Editing a nanobody against a KTSC domain-containing protein

Our target was a KTSC domain-containing protein from Nitrosomonadales: MKVKHEVISKHLLNMIPGCKVRLKRDFNESAMIFYVEISGIIKEFKISDQYLQDYTTTELFDFIKQKEVIQNSYNHRKIKISTREGYPSVSYM

Our starting binder was a nanobody of 115 residues: QLQLVESGGGLVQAGGSMRLSCAASRNVKIIIMGWHRQAPGKQRELVAKIGTGTAHYADSVKGRFTISRDNTKNTVYLQMNSLKVEDTAVYYCAALLPSSPDLYWGQGTQVTVSS

A model of the two together, with the target as the first chain:
């Protein structure tokens, strides 16, 4: 799990040049929060532990692309990536 | 409106084999296709799914079932070998599309394994 979190952080830095990434564990929801700072705005990418058990980091970033998560998050501060019935799911807050 | 049409269900003796098919009604991009099943009195459970990565299987079917996908026809298959009575269920096709937060579901096909 820790290696996956490092890979995800590195990929976010490459995908969003100039961003800053910090991690925090969400013990209540069994998830990791990636705080991504872009031009003074902080977005929260929360990824459930169950998602990372079921999917590779490559599949995660394919899903992010296929669902246009970056584009769809423009007016949202919080993004949650999880599983629903074994399939990837994304929601915005 | 995407429709998923299952075929291939029926009655089979334990130890036998059966192949299920599910075709999407439109030629659209589908991220993941999969099979679920629901036995009487039980919750629907994932059987197998396949997307751009490797196929994933429930532990109860690993080594006996094979999921495959023909992207040119937007069709997913489930080859079921070494069938057991406990595999008896309605089998549902599911698809996740880029444009929808929810899964699309087929109407289901009955698989009955007799001893």
């Amino acid at each position: 799990m820790k290696v996956k979190h490092e890979v995800i952080s590195k990929h976010l830095l490459n995908m969003i040049p100039g961003c800053k990434v910090r991690l925090k564990r969400d013990f209540n929801e069994s998830a990791m929060i990636f705080y991504v700072e872009i031009s003074g705005i902080i977005k929260e990418f929360k990824i459930s532990d169950q998602y990372l058990q079921d999917y590779t980091t490559t599949e995660l970033f394919d899903f992010i692309k296929q669902k246009e998560v970056i584009q769809n998050s423009y007016n949202h501060r919080k993004i949650k990536i999880s599983t629903r019935e074994g399939y990837p799911s994304v929601s915005y807050m | 409106q995407l429709q998923l049409v299952e075929s291939g269900g029926g009655l089979v003796q334990a130890g036998g084999s059966m192949r299920l098919s599910c075709a999407a009604s439109r030629n659209v991009k589908i991220i993941i296709m999969g099979w679920h099943r629901q036995a009487p009195g039980k919750q629907r459970e994932l059987v197998a799914k396949i997307g751009t990565g490797t196929a994933h299987y429930a532990d109860s079917v690993k080594g006996r079932f094979t999921i495959s996908r023909d992207n040119t026809k937007n069709t997913v298959y489930l080859q079921m070998n070494s069938l057991k009575v406990e595999d008896t269920a309605v089998y549902y096709c599911a698809a996740l599309l880029p444009s929808s937060p929810d899964l699309y579901w087929g109407q289901g096909t009955q698989v009955t394994v007799s001893s």

The site joined a largely helical stretch of the target, from Asp54 to Lys67, to a strand-and-loop segment from Arg84 to Pro88. Numbering here runs sequentially along each chain, with no antibody scheme. Every structure and binding change was computed, reflecting a model's judgment of each variant's interface rather than a measurement.

At the start, the binder's Ile32, Gly34, His36, Leu96 and Leu103 gathered around the target's Tyr87 and Pro88. Its Arg44 and Asp102 formed salt bridges with the target's Glu85 and Arg84, respectively, while its Lys49 reached the target's Tyr55 and Gly86. Its Ile31 and the backbone of its CDR3 loop met the target's Lys67. Each mutant was made from the best design so far, which I'll call the working design.

Binding was first evaluated for Ser100 to Thr, in CDR3, which was predicted neither to help nor to hurt. Both residues hydrogen-bonded to the target's Lys67 through the backbone, so an extra methyl group probably had little to offer. Ser100 stayed.

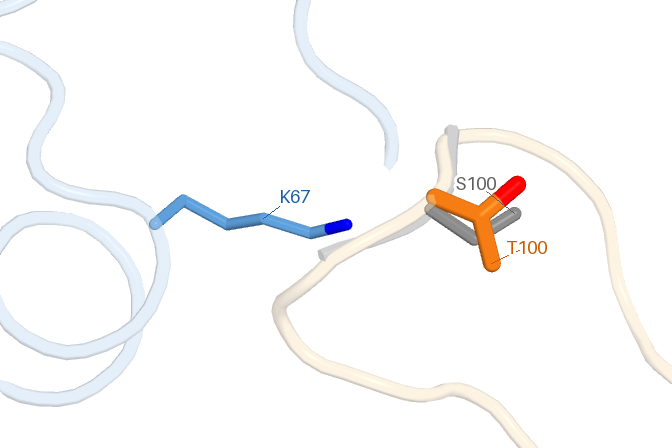
Ser100 to Thr beside the target's Lys67, with the old side chain in gray, the new one in orange and the target in blue. The close-ups each come from a single predicted structure, whose polar contacts are dashed; the text goes by what most predictions agree on, which may be fewer bonds.

With Lys49 to Glu in CDR2 and Pro98 to Asp in CDR3, the complex was predicted to form far less readily. Lys49 had hydrogen-bonded to the target's Tyr55 and Gly86, and the Pro98 backbone to its Lys67. The mutant could not be placed reliably. Reversing a charge near an acidic patch was a plausible cause, though the edits were not separated.

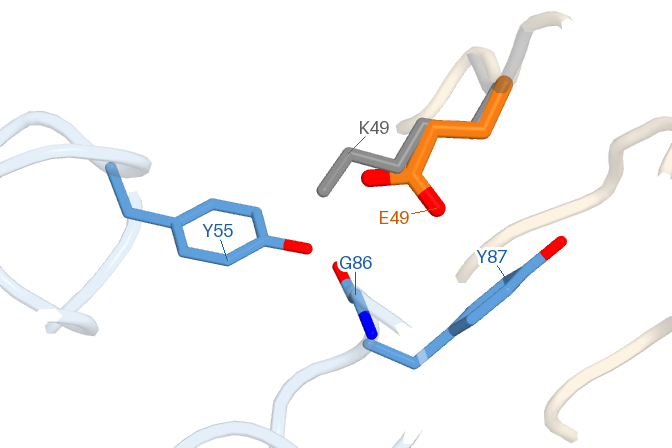
Lys49 to Glu, laid onto the earlier design's pose, with the target's Tyr55, Gly86 and Tyr87.

Adding Lys29 to Tyr and Gly34 to Phe in CDR1, with Pro98 to Leu and Asp102 to Ser in CDR3, was expected to make binding far weaker. No trustworthy arrangement emerged. Serine could not keep the salt bridge to the target's Arg84, and a ring in place of glycine may have crowded its Tyr87, but the blame could not be assigned.

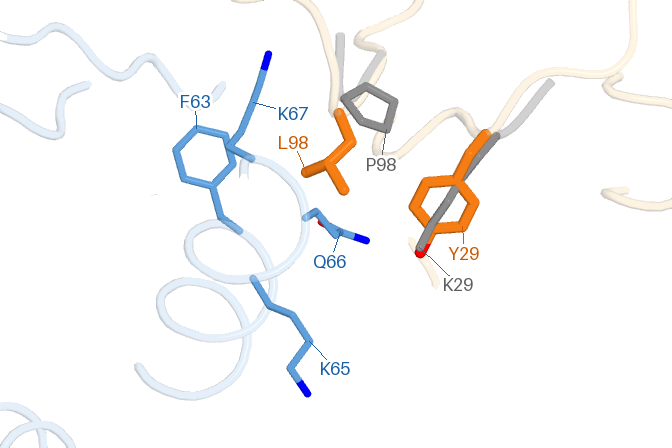
Pro98 to Leu and Lys29 to Tyr, overlaid on the earlier pose, with the target's Phe63, Lys65, Gln66 and Lys67.

The next mutant combined Ile31 to Thr, Leu96 to Glu, Leu97 to Ile and Ser100 to Lys, and seemed to hurt predicted binding badly. Ile31 had rested against the target's Gln66 and Lys67, and Leu96 against its Pro88. Making both polar may have spoiled that packing, although the mutant's position was too uncertain to tell.

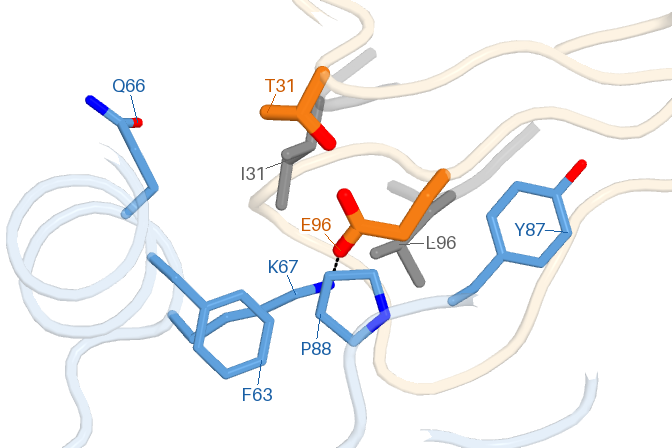
Leu96 to Glu and Ile31 to Thr, with the target's Phe63, Gln66, Lys67, Tyr87 and Pro88.

Judged against the working design, the computed effect of Ile31 to Leu, Gly34 to Ser, Asp102 to Tyr and Leu103 to Trp was a large reduction in binding. The model found no convincing complex. The charge facing the target's Arg84 was gone, and larger side chains at binder positions 34 and 103 may have fitted poorly around the target's Tyr87.

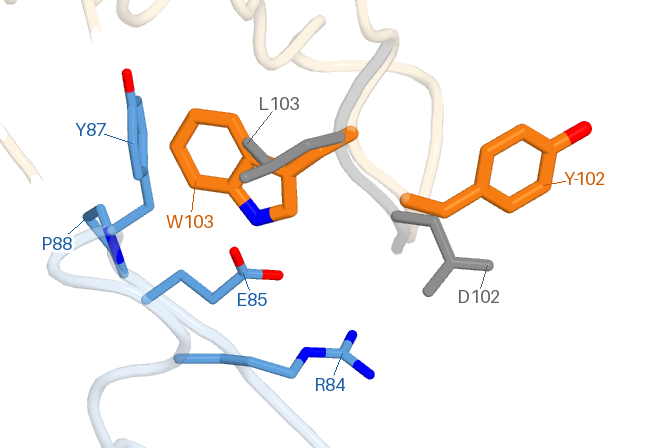
Leu103 to Trp and Asp102 to Tyr, overlaid on the earlier pose, with the target's Arg84, Glu85, Tyr87 and Pro88.

Given Thr52 to Gly, in CDR2, the mutant was expected to roughly equal the working design. Threonine had only grazed the target's Asp62 and Gln66, and glycine made no lasting contact, so there was apparently little to lose. The starting sequence remained the working design.

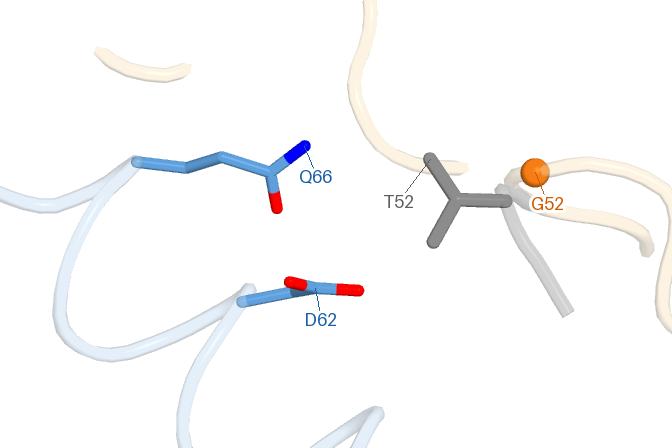
Thr52 to Gly, with the target's Asp62 and Gln66.

Binding was then evaluated for Pro98 to Leu, Ser99 to Asp, Ser100 to Glu and Pro101 to Asp, which together left the prediction about level. Leu98 leaned on the target's Gln66, and the backbone bonds to its Lys67 survived. None of the new acids formed a salt bridge with that lysine, perhaps explaining the lack of gain. The edits were not kept.

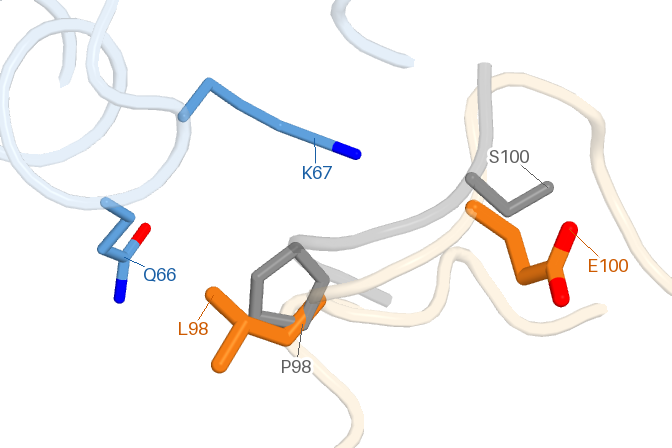
Pro98 to Leu and Ser100 to Glu, with the target's Gln66 and Lys67.

When the binder underwent Gly53 to Lys and Pro98 to Trp, the complex was predicted to form about as readily as before. Lys53 found no steady partner, and Trp98 simply kept the backbone bond to the target's Lys67. A hydrogen bond appeared between the binder's His56 and the target's Glu59, without an overall advantage, and neither edit was retained.

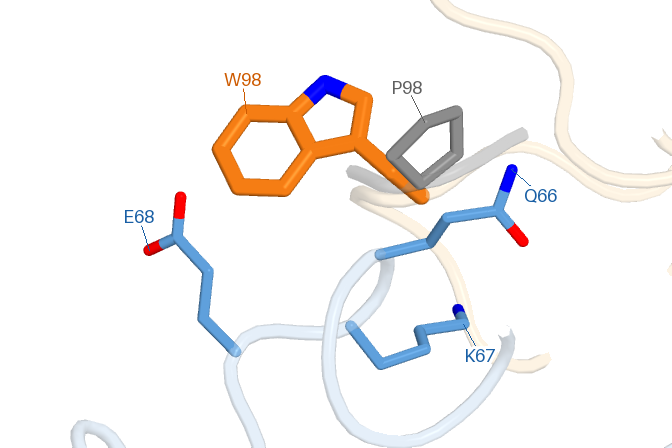
Pro98 to Trp, with the target's Gln66, Lys67 and Glu68.

Adding Pro98 to Ala alone was expected to make binding tighter. The local contacts did not explain it, since alanine lost the backbone bond and merely brushed the target's Gln66 and Lys67. Over in CDR2, however, the binder's Thr54 and His56 now engaged the target's Glu59, so the nanobody may have settled differently. This mutant became the working design.

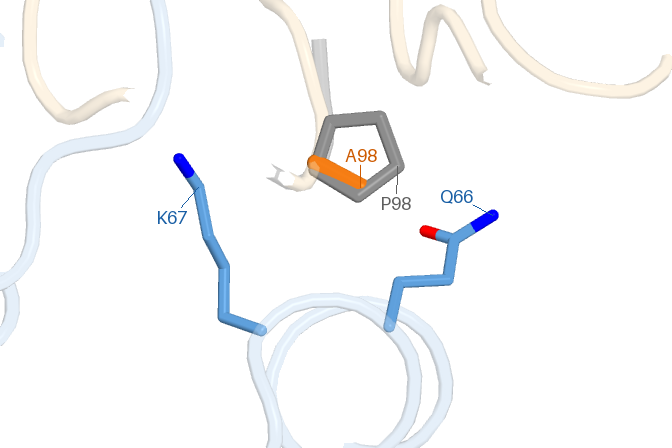
Pro98 to Ala, with the target's Gln66 and Lys67.

Together, Lys29 to Val, Thr54 to Val, Asp102 to Gly and Leu103 to Asp seemed to hurt modelled binding severely. The old residues had touched the target's Gln66, Glu59, Arg84 and Tyr87, respectively, and the new ones could not be located with confidence. One suspect was the charge introduced where leucine had covered an aromatic ring.

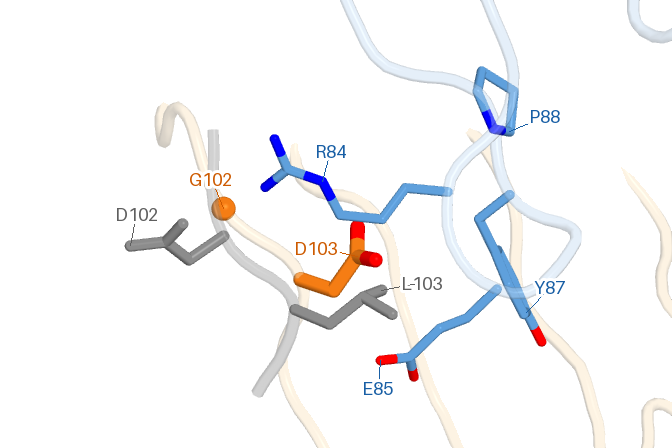
Leu103 to Asp and Asp102 to Gly, with the target's Arg84, Glu85, Tyr87 and Pro88.

The predicted effect of His56 to Glu with Ala98 to Trp was a large reduction in binding. Histidine had hydrogen-bonded to the target's Glu59, whereas the mutant had no dependable placement. Because Trp98 had been tolerated earlier, the likelier explanation was repulsion between the binder's new glutamate and the target's Asp54 and Glu59.

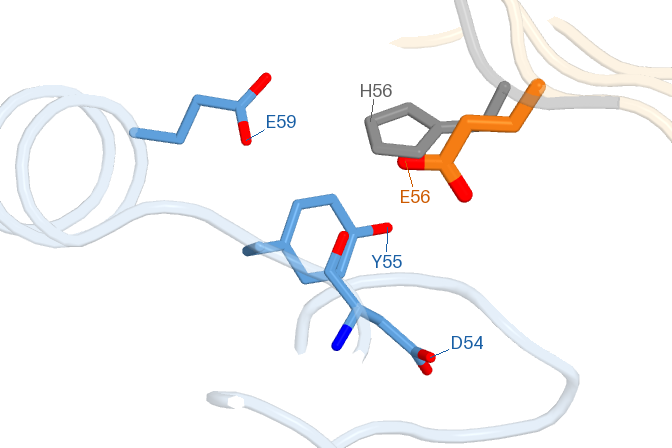
His56 to Glu, with the target's Asp54, Tyr55 and Glu59.

Given Ile32 to Val, in CDR1, the mutant was expected to fall short of the working design. Isoleucine had spanned the target's Tyr55, Tyr87 and Pro88, and valine, a carbon smaller, no longer packed against Tyr55. The binder's CDR2 contacts also shifted from the target's Glu59 toward its Asp54. That small piece of hydrophobic reach apparently helped tie the two halves of the site together.

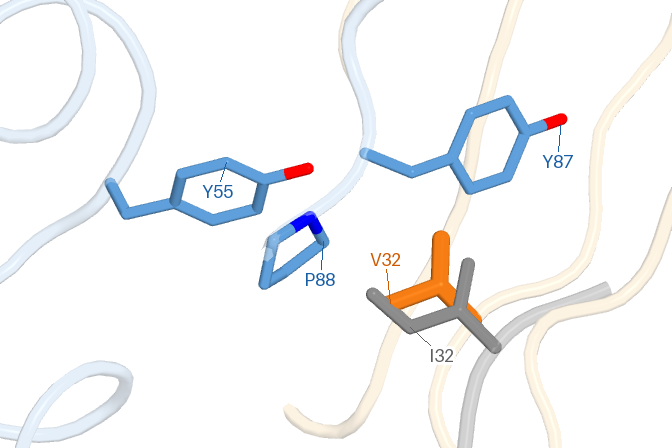
Ile32 to Val, with the target's Tyr55, Tyr87 and Pro88.

Binding was next evaluated for Gly51 to Tyr and His56 to Arg, both in CDR2, which were predicted to help. Where glycine had made no stable contact, Tyr51 lay against the target's Tyr55, Glu59 and Asp62, hydrogen-bonding to Asp62 and to the backbone of Glu59 and Phe63. The binder's Arg56 replaced histidine's hydrogen bond to the target's Glu59 with a salt bridge, and bonded to the backbone of its Asp54. Filling space and matching charge probably both contributed, and both edits entered the working design.

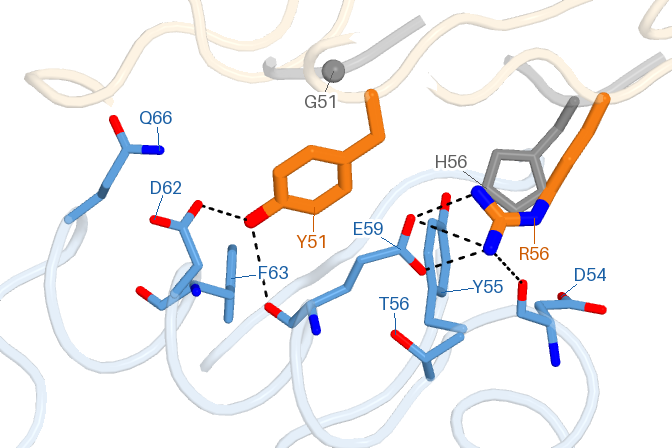
Gly51 to Tyr and His56 to Arg, with target residues including Asp54, Tyr55, Glu59, Asp62 and Phe63.

With Ile31 to Ser and Leu103 to Val, the complex was predicted to form far less readily. Isoleucine had packed against the target's Gln66 and Lys67, but serine scarcely reached Gln66, and the binder's Tyr51 lost part of its hold on the helix. Val103 still met the target's Tyr87, which pointed toward Ser31 as the costlier edit without proving it.

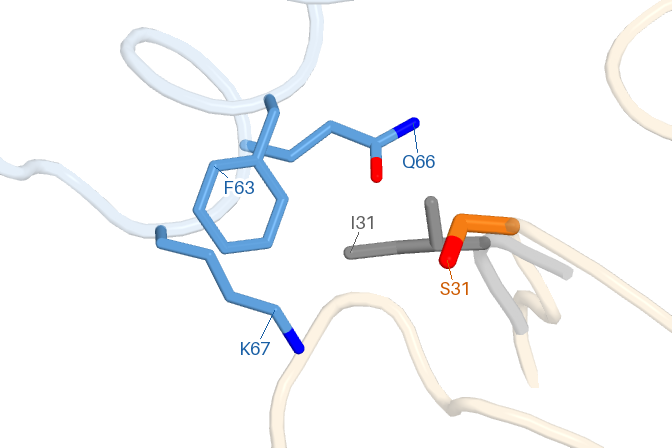
Ile31 to Ser, with the target's Phe63, Gln66 and Lys67.

Adding Tyr51 to Arg and Leu97 to Thr was expected to make binding weaker. Thr97 preserved the backbone bond to the target's Lys67. Arg51 formed salt bridges with the target's Glu59 and Asp62, but gave up the packing on its Tyr55 and the bonds to the helix backbone. Even on an acidic surface, complementary charge seemed not to replace the tyrosine's fit.

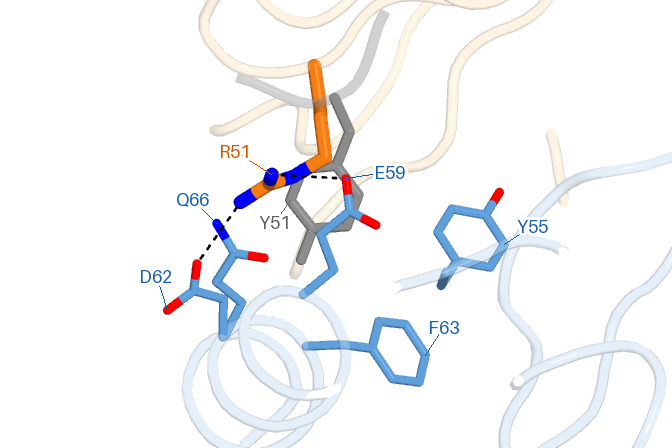
Tyr51 to Arg, with the target's Tyr55, Glu59, Asp62, Phe63 and Gln66.

The pairing of Tyr51 to Pro with Arg56 to Ser seemed to hurt computed binding greatly. Proline only skimmed the target's Glu59, and serine held no consistent contact. The network that tyrosine and arginine had made along the helical stretch was essentially gone, presumably because neither replacement reached far enough.

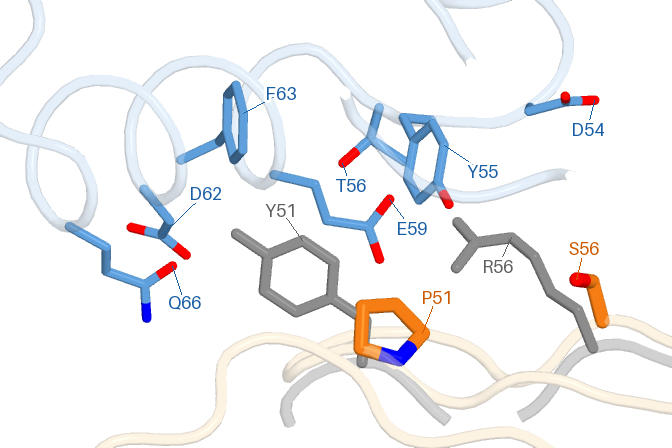
Tyr51 to Pro and Arg56 to Ser, with target residues including Asp54, Tyr55, Glu59, Asp62 and Phe63.

Judged against the working design, the predicted effect of Lys29 to Ile, Thr52 to Gly, Thr54 to Asn and Pro101 to Asp was an improvement. Glancing contacts became a hydrogen bond from the binder's Asn54 to the target's Glu59 and a salt bridge from the binder's Asp101 to the target's Lys67. Ile29 stayed marginal and Gly52 had no steady partner. Elsewhere, the binder's Lys49 paired with the target's Asp54, and the binder's Arg56 settled against the target's Tyr55.

The new polar contacts offered a plausible reason, but no single edit could take the credit. Recall that Asp101 had appeared earlier, among other acids, with neither a salt bridge nor a gain. All four edits were carried forward.

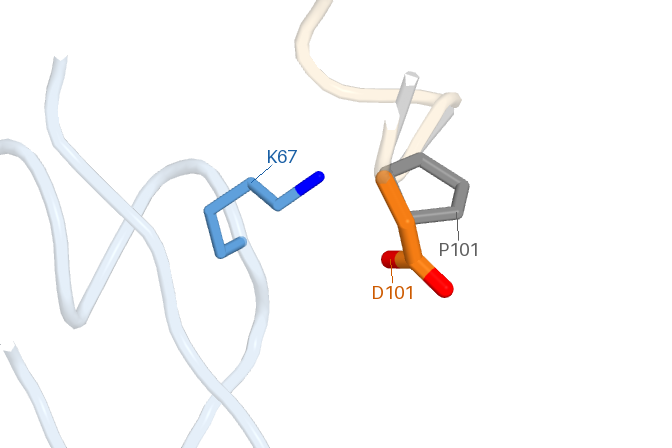
Pro101 to Asp, with the target's Lys67.

Given Leu103 to Arg, in CDR3, the mutant was expected to bind less well than the working design. Arginine kept contact with the target's Tyr87 and added a salt bridge to its Glu85, so the contacts alone did not account for the result. Perhaps drawing a charge out of water cost more than the bridge returned.

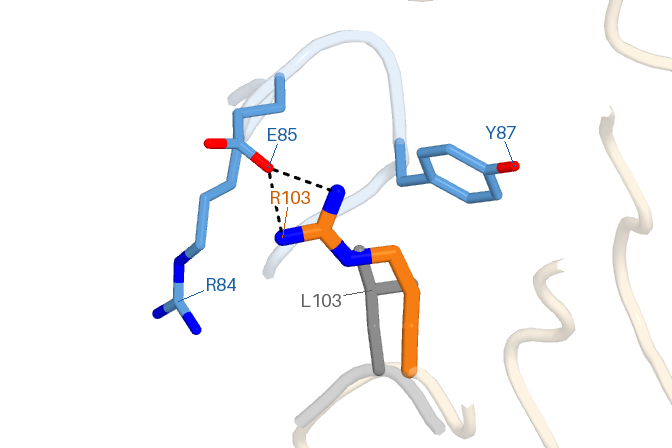
Leu103 to Arg, with the target's Arg84, Glu85 and Tyr87.

Binding was evaluated for Tyr51 to Leu, which was predicted to hurt. Leucine still rested on the target's Tyr55 and Glu59, but lost its Asp62 and all of tyrosine's hydrogen bonds, while the binder's Arg56 slipped off the target's Tyr55. This isolated edit suggested that hydrophobic bulk supplied only part of what tyrosine offered, and Tyr51 stayed.

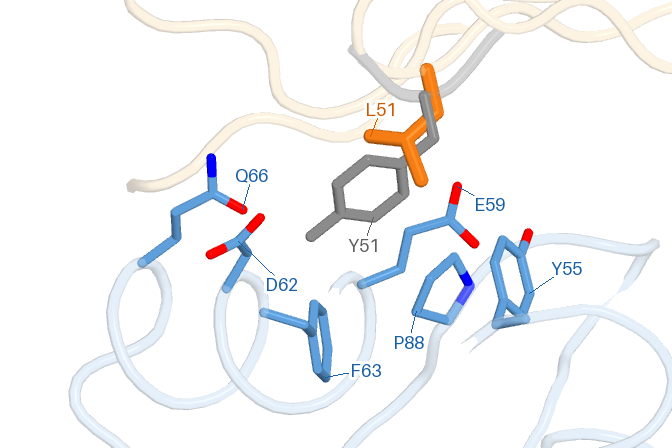
Tyr51 to Leu, with the target's Tyr55, Glu59, Asp62, Phe63, Gln66 and Pro88.

The best design overall therefore carried Lys29 to Ile, Gly51 to Tyr, Thr52 to Gly, Thr54 to Asn, His56 to Arg, Pro98 to Ala and Pro101 to Asp. Its interface was modelled with confidence, and its predicted binding was far better than at the start.

Its sequence was: QLQLVESGGGLVQAGGSMRLSCAASRNVIIIIMGWHRQAPGKQRELVAKIYGGNARYADSVKGRFTISRDNTKNTVYLQMNSLKVEDTAVYYCAALLASSDDLYWGQGTQVTVSS

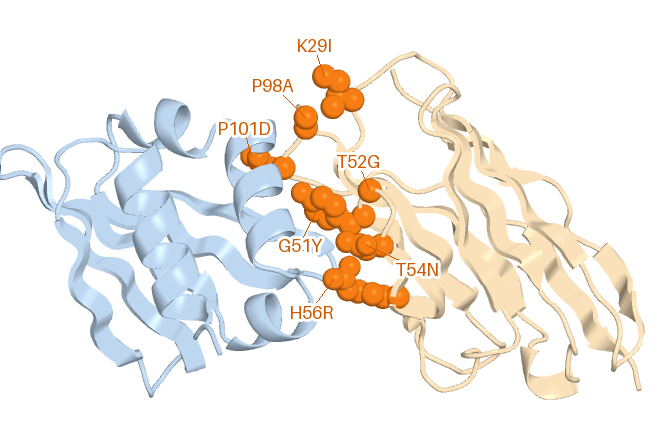
The whole final complex, with the target in pale blue, the binder in pale orange and the side chains that differ from the start as orange spheres.

So what did this target want from a binder? Around its Tyr87 and Pro88, the predictions favored a close hydrophobic fit from the binder's Ile32, Leu96 and Leu103, alongside Gly34 and His36. Along its acidic helical stretch, they favored tyrosine at binder position 51, able both to pack and to hydrogen-bond, supported by long basic side chains at 49 and 56 and a neutral polar one at 54. Near the target's Lys67, they favored a binder with hydrophobic Ile31, small Ala98 and, as part of a group of edits, acidic Asp101. The best design also kept the salt bridges from its Arg44 and Asp102 to the target's Glu85 and Arg84.

The predictions went against shortening the binder's Ile32, replacing its Tyr51 or putting a charge at its position 103. With less certainty, because those edits came in groups, they also went against acids at binder positions 49 and 56, polar residues at 31 and 96, added bulk at 34 and loss of the acid at 102. Throughout, they favored added charge pairs only where the side chains that did the packing were left in place.